# Side-chain substitutions in a minibinder against TsaE

The target is the tRNA threonylcarbamoyladenosine biosynthesis protein TsaE from Alphaproteobacteria.

Target sequence: MFELPDLNAVQRFAQALAPLIQPGDVIELKGTIGVGKTTFARALIRTLGGKEEVLSPTFTLVQTYHLDRLTVWHFDLFRLKHPIDIYELGIEEAMSDGLSLIEWPEKMAPYASRHRVEITFSFYIGEIRKASLKAHGHWRARLSKLSWPSDG

Starting binder sequence: MKKYSPEDFLEAIFMGEPVDKESYENFRKKYKEAKKNNKKNSSRLQREIQEETYKEVEKAYKELQ

This is the structural model for those sequences.
């Protein structure tokens, strides 16, 4: 579990995860309204080399960022009507050689990747956030390489 | 009354949370920016959901007034 008391902590969390990312990876972002899912997604995209303004995908369901290492596909599935429509949004291309950042991943549940990491953001004390990670498939071994201060 | 970012506003209004006018106007501004920036890379499904969402938000906000 990782305490995220401020924006700097969110940025450090993204910096800790960035070296573990490989083409084809899927990161699911879970949590309630306003808990920090989009804030983390922006921090990670910028850590990976994004220089553009990071636009919210809330209106478009998906935004893409063509970075030097890989393309980042930022999905917000809050308004997705049918899980199978994820394929019209390009999930297969994203999973072949990009990074998928997926907000509201339960909206695509029957089609979730077997190899993914779930990041669940929650409020801890007051407005301090915390994040927990749940690995699926090859992420189980990969998360052992995560470097974070011992108190987190 | 809690202030919402545009993405949080959308979730809040559909979940029935009280919302303020400033957050609503910021949502409208970001919607127009998103629509302007997306035309070449949007599928028909994306555009349909986007337009439907905007209409539903307008209706929901007016009903709360």
């Amino acid at each position: 579990m990782f305490e995220l008391p401020d924006l700097n902590a969110v940025q450090r969390f993204a910096q800790a995860l960035a070296p573990l990312i490989q083409p084809g990876d899927v990161i699911e972002l879970k949590g309630t309204i306003g808990v920090g899912k989009t804030t983390f997604a922006r921090a990670l995209i910028r850590t990976l080399g994004g220089k553009e303004e990071v636009l919210s995908p809330t209106f478009t369901l998906v935004q893409t960022y063509h970075l030097d290492r890989l393309t980042v596909w930022h999905f917000d599935l809050f308004r997705l009507k049918h899980p199978i429509d994820i394929y019209e949004l390009g999930i297969e291309e994203a999973m072949s050689d990009g990074l998928s950042l997926i907000e509201w991943p339960e909206k695509m549940a029957p089609y979730a990747s077997r190899h993914r990491v779930e990041i669940t953001f929650s409020f801890y004390i007051g407005e301090i956030r915390k994040a927990s990670l749940k690995a699926h498939g090859h992420w189980r071994a990969r998360l052992s390489k995560l470097s974070w201060p011992s108190d987190g | 009354m809690k202030k919402y970012s545009p993405e949080d506003f959308l979730e809040a209004i559909f979940m029935g949370e009280p919302v303020d006018k400033e957050s609503y106007e910021n949502f409208r501004k970001k919607y127009k920016e998103a629509k302007k920036n997306n035309k070449k890379n949007s599928s028909r499904l994306q555009r349909e959901i986007q337009e439907e969402t905007y209409k539903e938000v307008e209706k929901a906000y007016k009903e709360l007034q």

All structures and binding outcomes described here are predictions from modelled interfaces, not measurements.

## 1. E11→D and Y31→V

In the starting binder, E11 on helix 1 lies against the target's I33, F78 and W104 and hydrogen-bonds to W104, close to the like-charged D76. Binder Y31, on helix 2, touches target F59. Binding under E11→D and Y31→V is predicted to be severely impaired, and the starting design remains the parent. The complex cannot be modelled reliably, so it is unclear whether the shorter acid or the missing ring matters more.

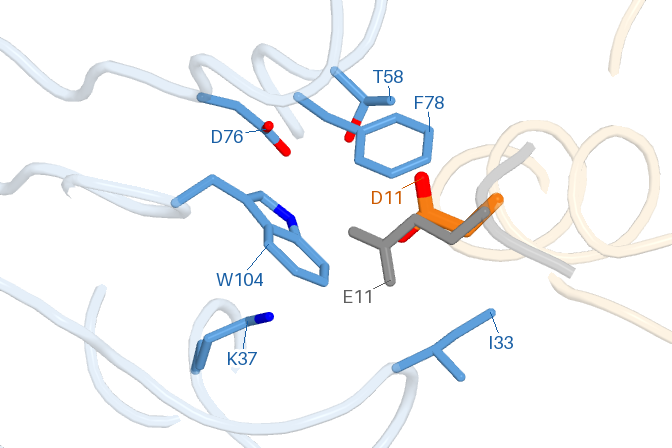
E11→D with target I33, D76, F78 and W104, showing the old side chain in gray, the new one in orange and target residues in blue. Throughout, dashed lines are the polar contacts of just the one model drawn; the text goes by what most predictions agree on, which may be fewer bonds.

## 2. M15→R and T53→D

Binder M15 shares the target's I33, F78 and W104 with E11, while T53 on helix 3 hydrogen-bonds to target R79. Together, M15→R and T53→D are predicted to weaken binding and are not kept. R15 only grazes I33 and W104, a hydrophobic surface that probably suits methionine better. D53 and binder E52 form salt bridges with R79, but binder E56 loses its own.

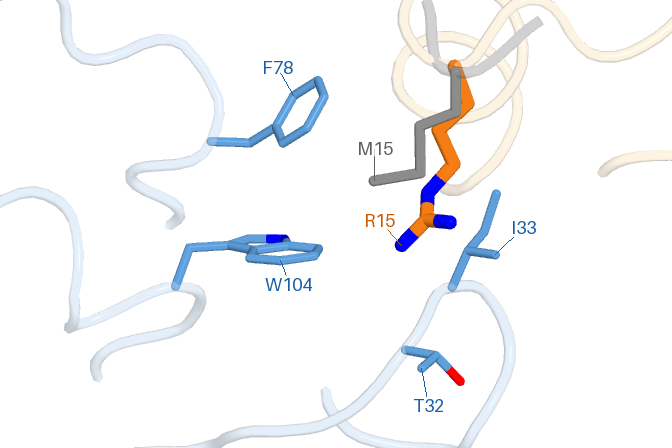
M15→R with target I33, F78 and W104.

## 3. E7→S and K62→N

Binder E7 forms a salt bridge with target R42 and touches S56 and T58, whereas binder K62 has no persistent contact. The computed effect of E7→S and K62→N is roughly neutral, and the parent stands. S7 retains only T58, and N62 also stays clear of the target. The bridge to R42 therefore appears dispensable.

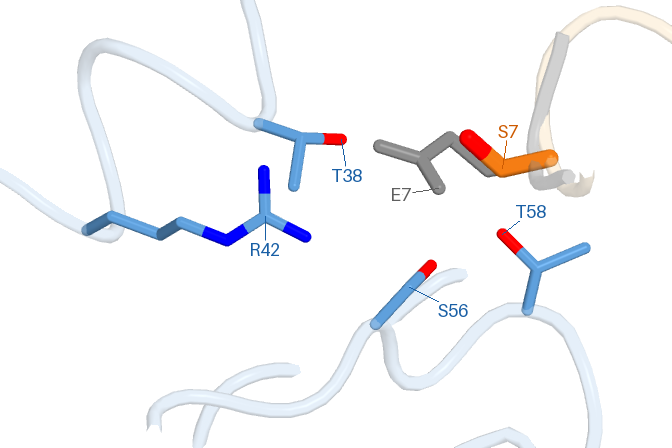
E7→S with target R42, S56 and T58.

## 4. E7→K and F27→V

E7→K reverses the binder's charge beside target R42, and F27→V removes a helix 2 ring that rests against target F59. Predicted affinity falls sharply, and the variant is discarded. No dependable bound arrangement emerges. Repulsion from R42 and loss of aromatic packing are both plausible causes, but they cannot be separated.

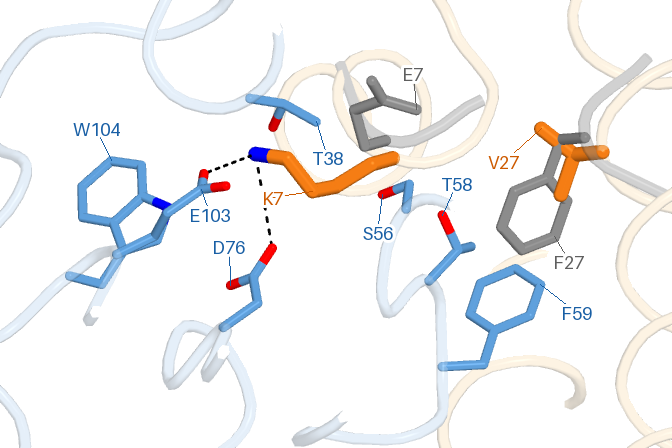
E7→K and F27→V with target S56, T58 and F59.

## 5. F27→L and T53→S

F27→L replaces the same binder ring beside target F59, and T53→S removes a methyl group from the residue bonded to target R79. The prediction is reduced binding, so the parent is retained. L27 still reaches F59, and S53 keeps the hydrogen bond, but binder K30 and A34 lose F59. Leucine may hold helix 2 less well around the target's ring, although serine could also contribute.

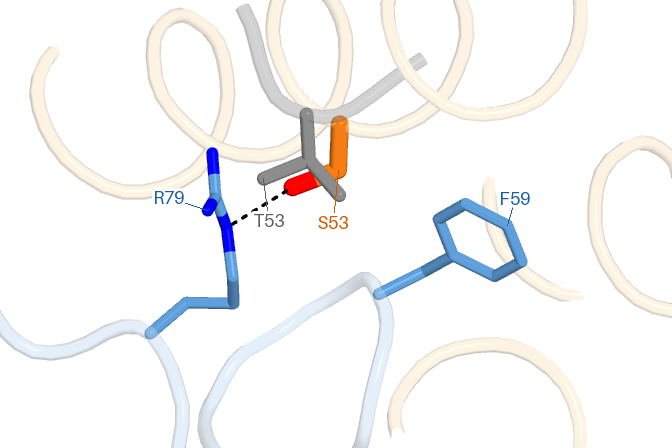
T53→S with target F59 and R79.

## 6. F27→I and N38→F

F27→I puts a branched side chain at the binder's contact with target F59, and N38→F enlarges a residue that only brushes target T60. Binding is predicted to be impaired, and neither substitution is kept. I27 touches F59, binder K30 again loses it, and F38 finds no lasting partner. Valine, leucine and isoleucine at position 27 all occur in poorer variants, suggesting a preference for the ring, though none is tested alone.

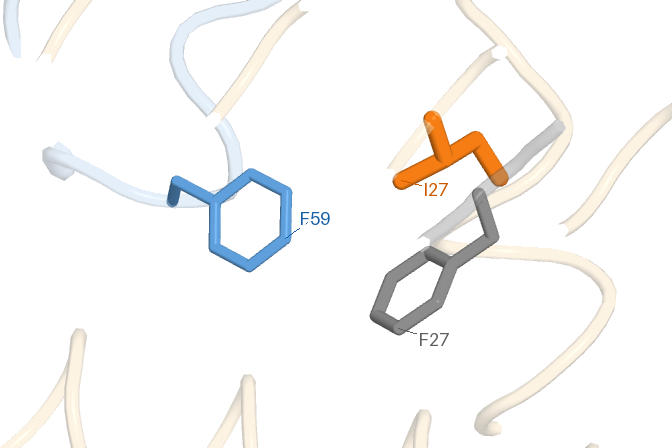
F27→I with target F59.

## 7. E11→Q and Q50→M

E11→Q neutralizes the binder acid that sits against target I33, F78 and W104, near D76. Q50→M changes a helix 3 residue touching target F59. The pair is predicted to strengthen binding, and this variant becomes the parent. Q11 keeps the hydrophobic contacts, though not the hydrogen bond to W104, and M50 reaches both F59 and T60. Relief of repulsion from D76 and better nonpolar packing may each help.

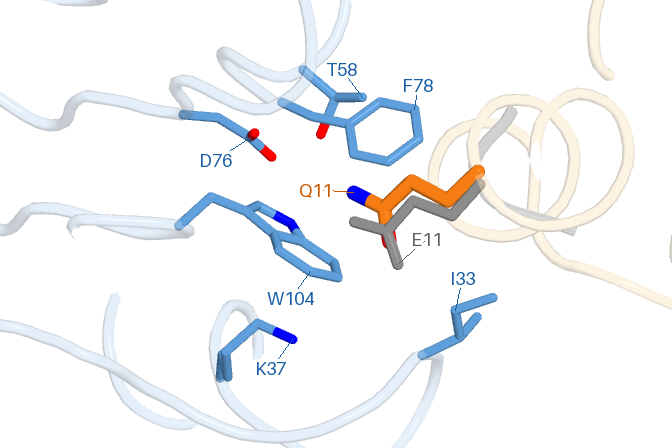
E11→Q with target I33, D76, F78 and W104.

## 8. Q11→F and I49→E

Binder Q11 contacts target I33, F78 and W104, and binder I49 rests on target L61. The modelled effect of Q11→F and I49→E is strongly unfavorable for binding, and the parent is unchanged. F11 touches the same residues, but neighboring M15 loses I33 and W104, which suggests crowding. E49 gains a salt bridge to target R79 while placing a charge against the nonpolar L61.

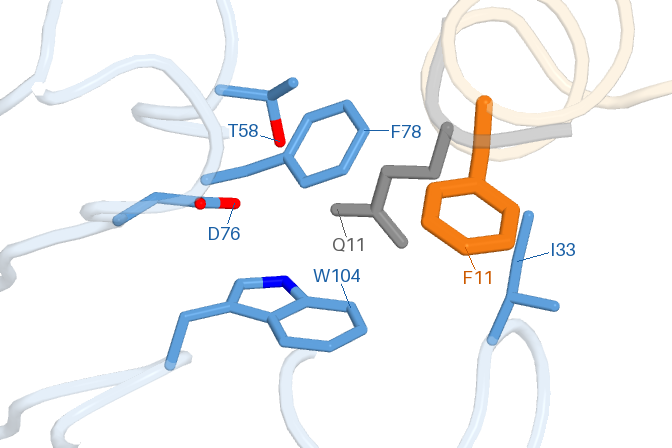
Q11→F with target I33, F78 and W104.

## 9. N37→L and M50→S

Binder N37 makes only marginal contact with target L55, while M50 covers target F59 and T60. Predicted affinity after N37→L and M50→S is reduced, and both are dropped. L37 remains peripheral. S50 hydrogen-bonds to the F59 backbone but gives up methionine's packing, and binder L10 also loses F59. The lost nonpolar cover is the likelier explanation.

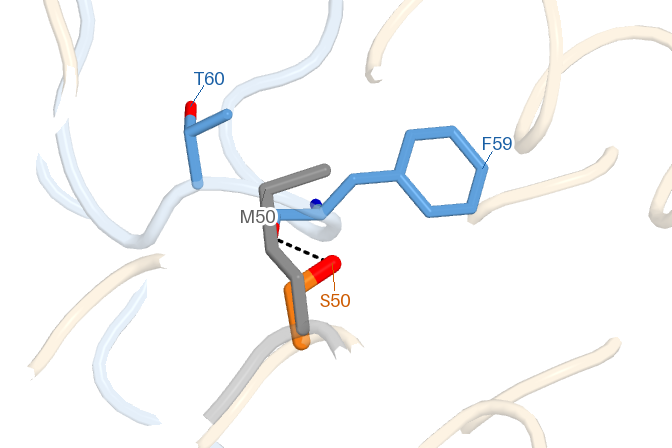
M50→S with target F59 and T60.

## 10. L10→D and F14→R

On helix 1 of the binder, L10 touches target T58 and F59, and F14 lies against target F78 and R79. L10→D with F14→R is predicted to reduce binding and is not carried forward. D10 trades its packing for a salt bridge with R79, while R14 keeps its neighbors but brings positive charge close to that arginine. Two charges probably serve this partly aromatic surface less well than the hydrophobic side chains they replace.

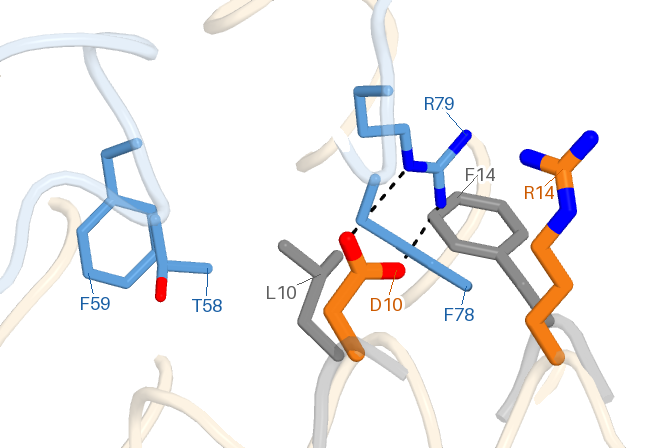
L10→D and F14→R with target T58, F59, F78 and R79.

## 11. E7→T and L10→F

In the current parent, binder E7 touches target S56 and T58, and L10 touches T58 and F59. Binding under E7→T and L10→F is predicted to be greatly impaired, so the parent stays. T7 hydrogen-bonds to S56, and F10 extends to target F78 and R79, while binder T53 no longer lies against R79. The larger ring may intrude there, but the contacts do not explain so large a decline.

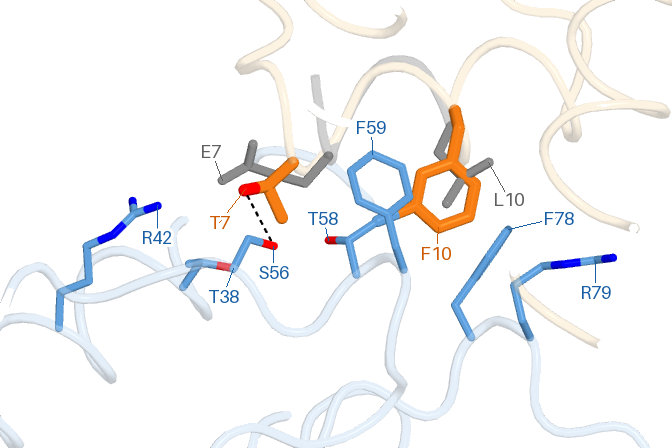
L10→F and E7→T with target S56, T58, F59, F78 and R79.

## 12. E52→Q and T53→Q

Binder E52 forms a salt bridge with target K81, and T53 hydrogen-bonds to target R79. E52→Q and T53→Q are predicted to weaken binding substantially and are rejected. Q52 has no stable contact, and Q53 turns to target F59, bonding to its backbone. Helix 3 thus loses links to both basic residues, perhaps partly because glutamine is too long for the place threonine occupies.

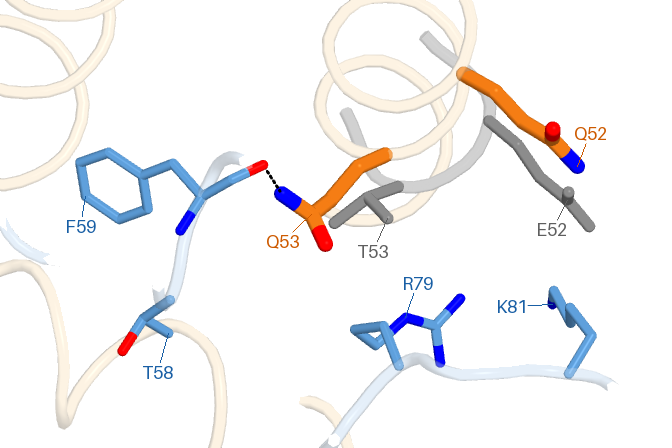
T53→Q and E52→Q with target F59, R79 and K81.

## 13. L10→D and I49→D

L10→D and I49→D introduce acids where the binder meets target T58 and F59, and target L61, respectively. The computed effect is highly unfavorable, and the parent is kept. D10 now scarcely reaches target R79, while D49 bridges to it and stays beside L61. As with glutamate at position 49, the new salt bridge apparently cannot offset the variant's losses, which here include nonpolar surface at both sites.

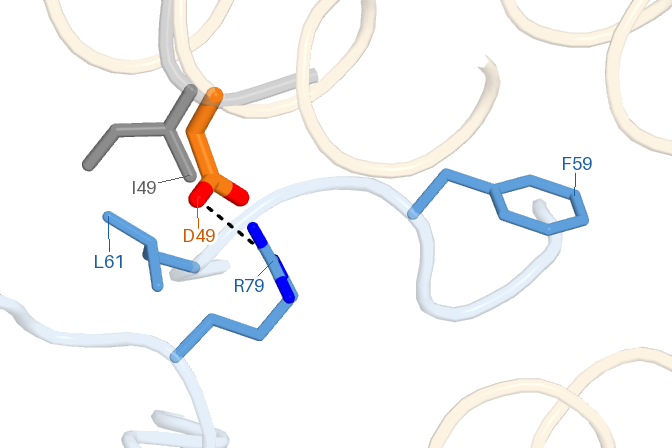
I49→D with target F59, L61 and R79.

## 14. Q11→T and L45→V

Binder Q11 sits against target I33, F78 and W104, and L45, early in helix 3, touches target D85 and E88. Predicted affinity after Q11→T and L45→V is improved, making this variant the parent. Both smaller side chains keep their partners. Elsewhere, binder R44 gains a salt bridge to E88, I49 reaches target L80, and P6 meets target F59. The binder may settle more snugly, though neither substitution can be credited alone.

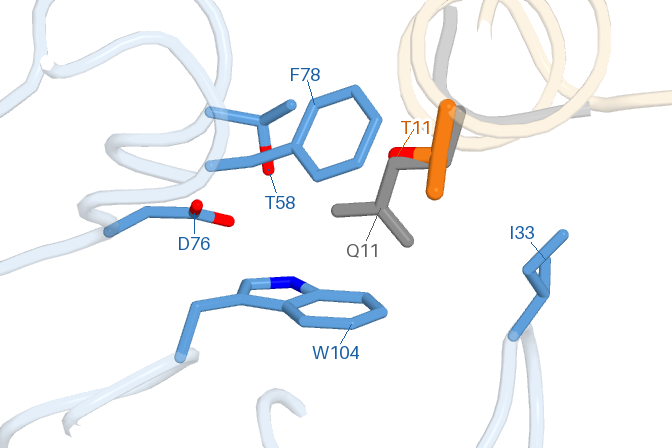
Q11→T with target I33, F78 and W104.

## 15. D8→E and T11→Q

Binder D8 touches target I33, and T11 contacts I33, F78 and W104. The prediction for D8→E with T11→Q is enhanced binding, and the variant becomes the parent. E8 stays against I33, while Q11 adds target T58 and a hydrogen bond to D76. Binder E52 loses its bridge to target K81. Glutamine's reach may help, but threonine also appears in an improved variant, so the benefit could depend on E8 or V45.

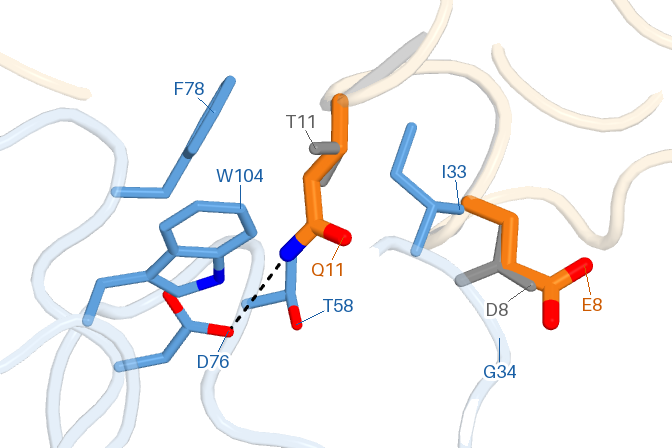
T11→Q and D8→E with target I33, T58, D76, F78 and W104.

## 16. E8→D and L10→M

Binder E8 rests against target I33, and L10 now touches only target F59. Binding under E8→D and L10→M is predicted to be impaired, and the parent is retained. D8 keeps I33, and M10 spreads to target T58 and R79, so the contacts offer no clear explanation. The outcome fits a preference for glutamate at position 8, leucine at position 10, or both.

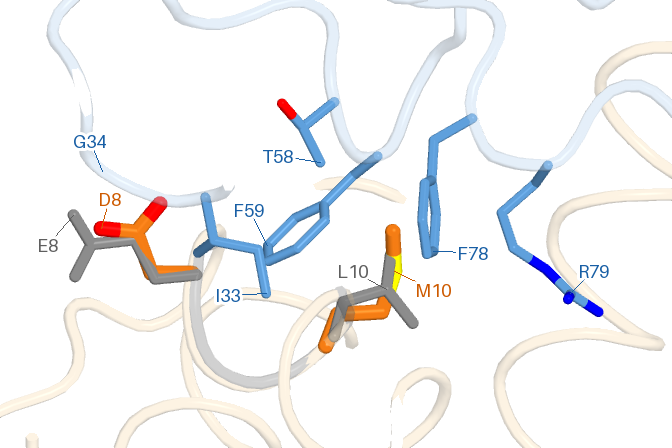
L10→M and E8→D with target I33, T58, F59 and R79.

## 17. Q46→Y and T53→W

Binder Q46 hydrogen-bonds to the backbone of target T60 and touches L89, while T53 bonds to target R79. Q46→Y and T53→W are predicted to weaken binding drastically and are discarded. The model yields no trustworthy complex. Two bulky rings probably disrupt these hydrogen bonds and keep helix 3 from seating.

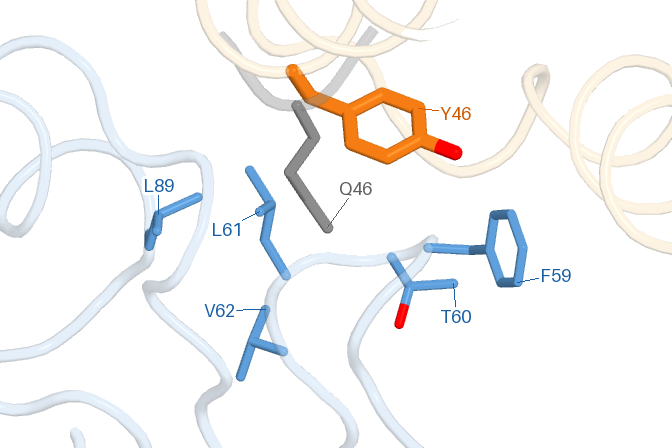
Q46→Y with target F59, T60, L61 and L89.

## 18. R44→K and E52→K

Binder R44 forms a salt bridge with target E88, whereas E52 now only skims target K81. The computed effect of R44→K and E52→K is about neutral for binding, and the parent stands. K44 loses steady contact, and K52 places like charge near K81. Both positions seem tolerant in this parent, which hints that T53→Q is the more damaging substitution in variant 12.

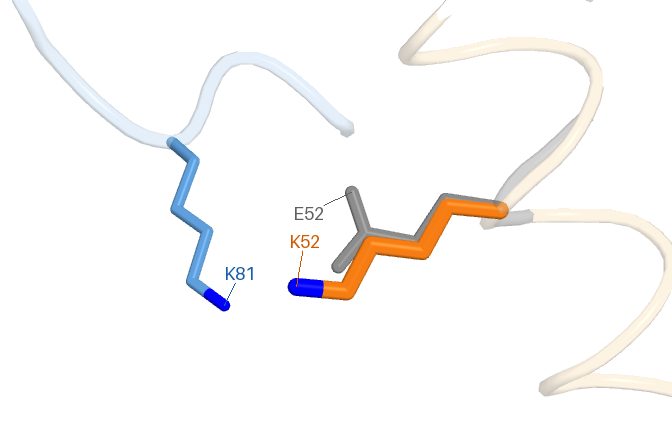
E52→K with target K81.

## The final design and what TsaE favors

The best design is variant 15, which carries D8→E, E11→Q, L45→V and Q50→M. It has a confidently modelled interface and is predicted to bind far better than the starting design.

Final binder sequence: MKKYSPEEFLQAIFMGEPVDKESYENFRKKYKEAKKNNKKNSSRVQREIMEETYKEVEKAYKELQ

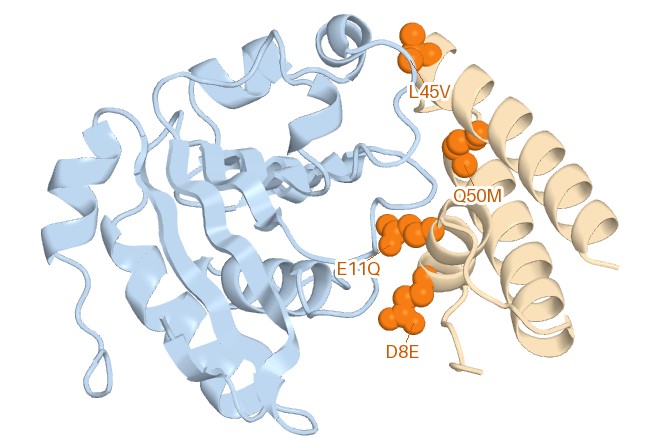
The final complex, with the target in pale blue, the binder in pale orange and the side chains that differ from the start as orange spheres.

Because substitutions come in pairs, preferences at single positions remain inferences. The predictions favor a binder that surrounds target F59 with nonpolar surface, notably from L10, F27, Y31 and M50. Against target I33, F78 and W104, they favor a neutral polar residue of modest size at binder position 11, backed by F14 and M15. Glutamine or threonine serves there, and glutamine can bond to target D76. Nearby, binder E8 rests on I33.

Along helix 3, the predictions favor I49 against target L61, Q46 bonded to the T60 backbone, and the compact V45 beside target D85 and E88. Target R79 is best met by binder T53 and E56, and every variant that replaces T53 fares worse.

The predictions disfavor charges in place of the hydrophobic binder residues at positions 10, 14, 15 and 49, even when a salt bridge results. They also disfavor large rings at positions 10, 11, 46 and 53, and aliphatic replacements for F27. The binder's salt bridges from E7 and R44 appear expendable, and added contacts alone are a poor guide to predicted binding.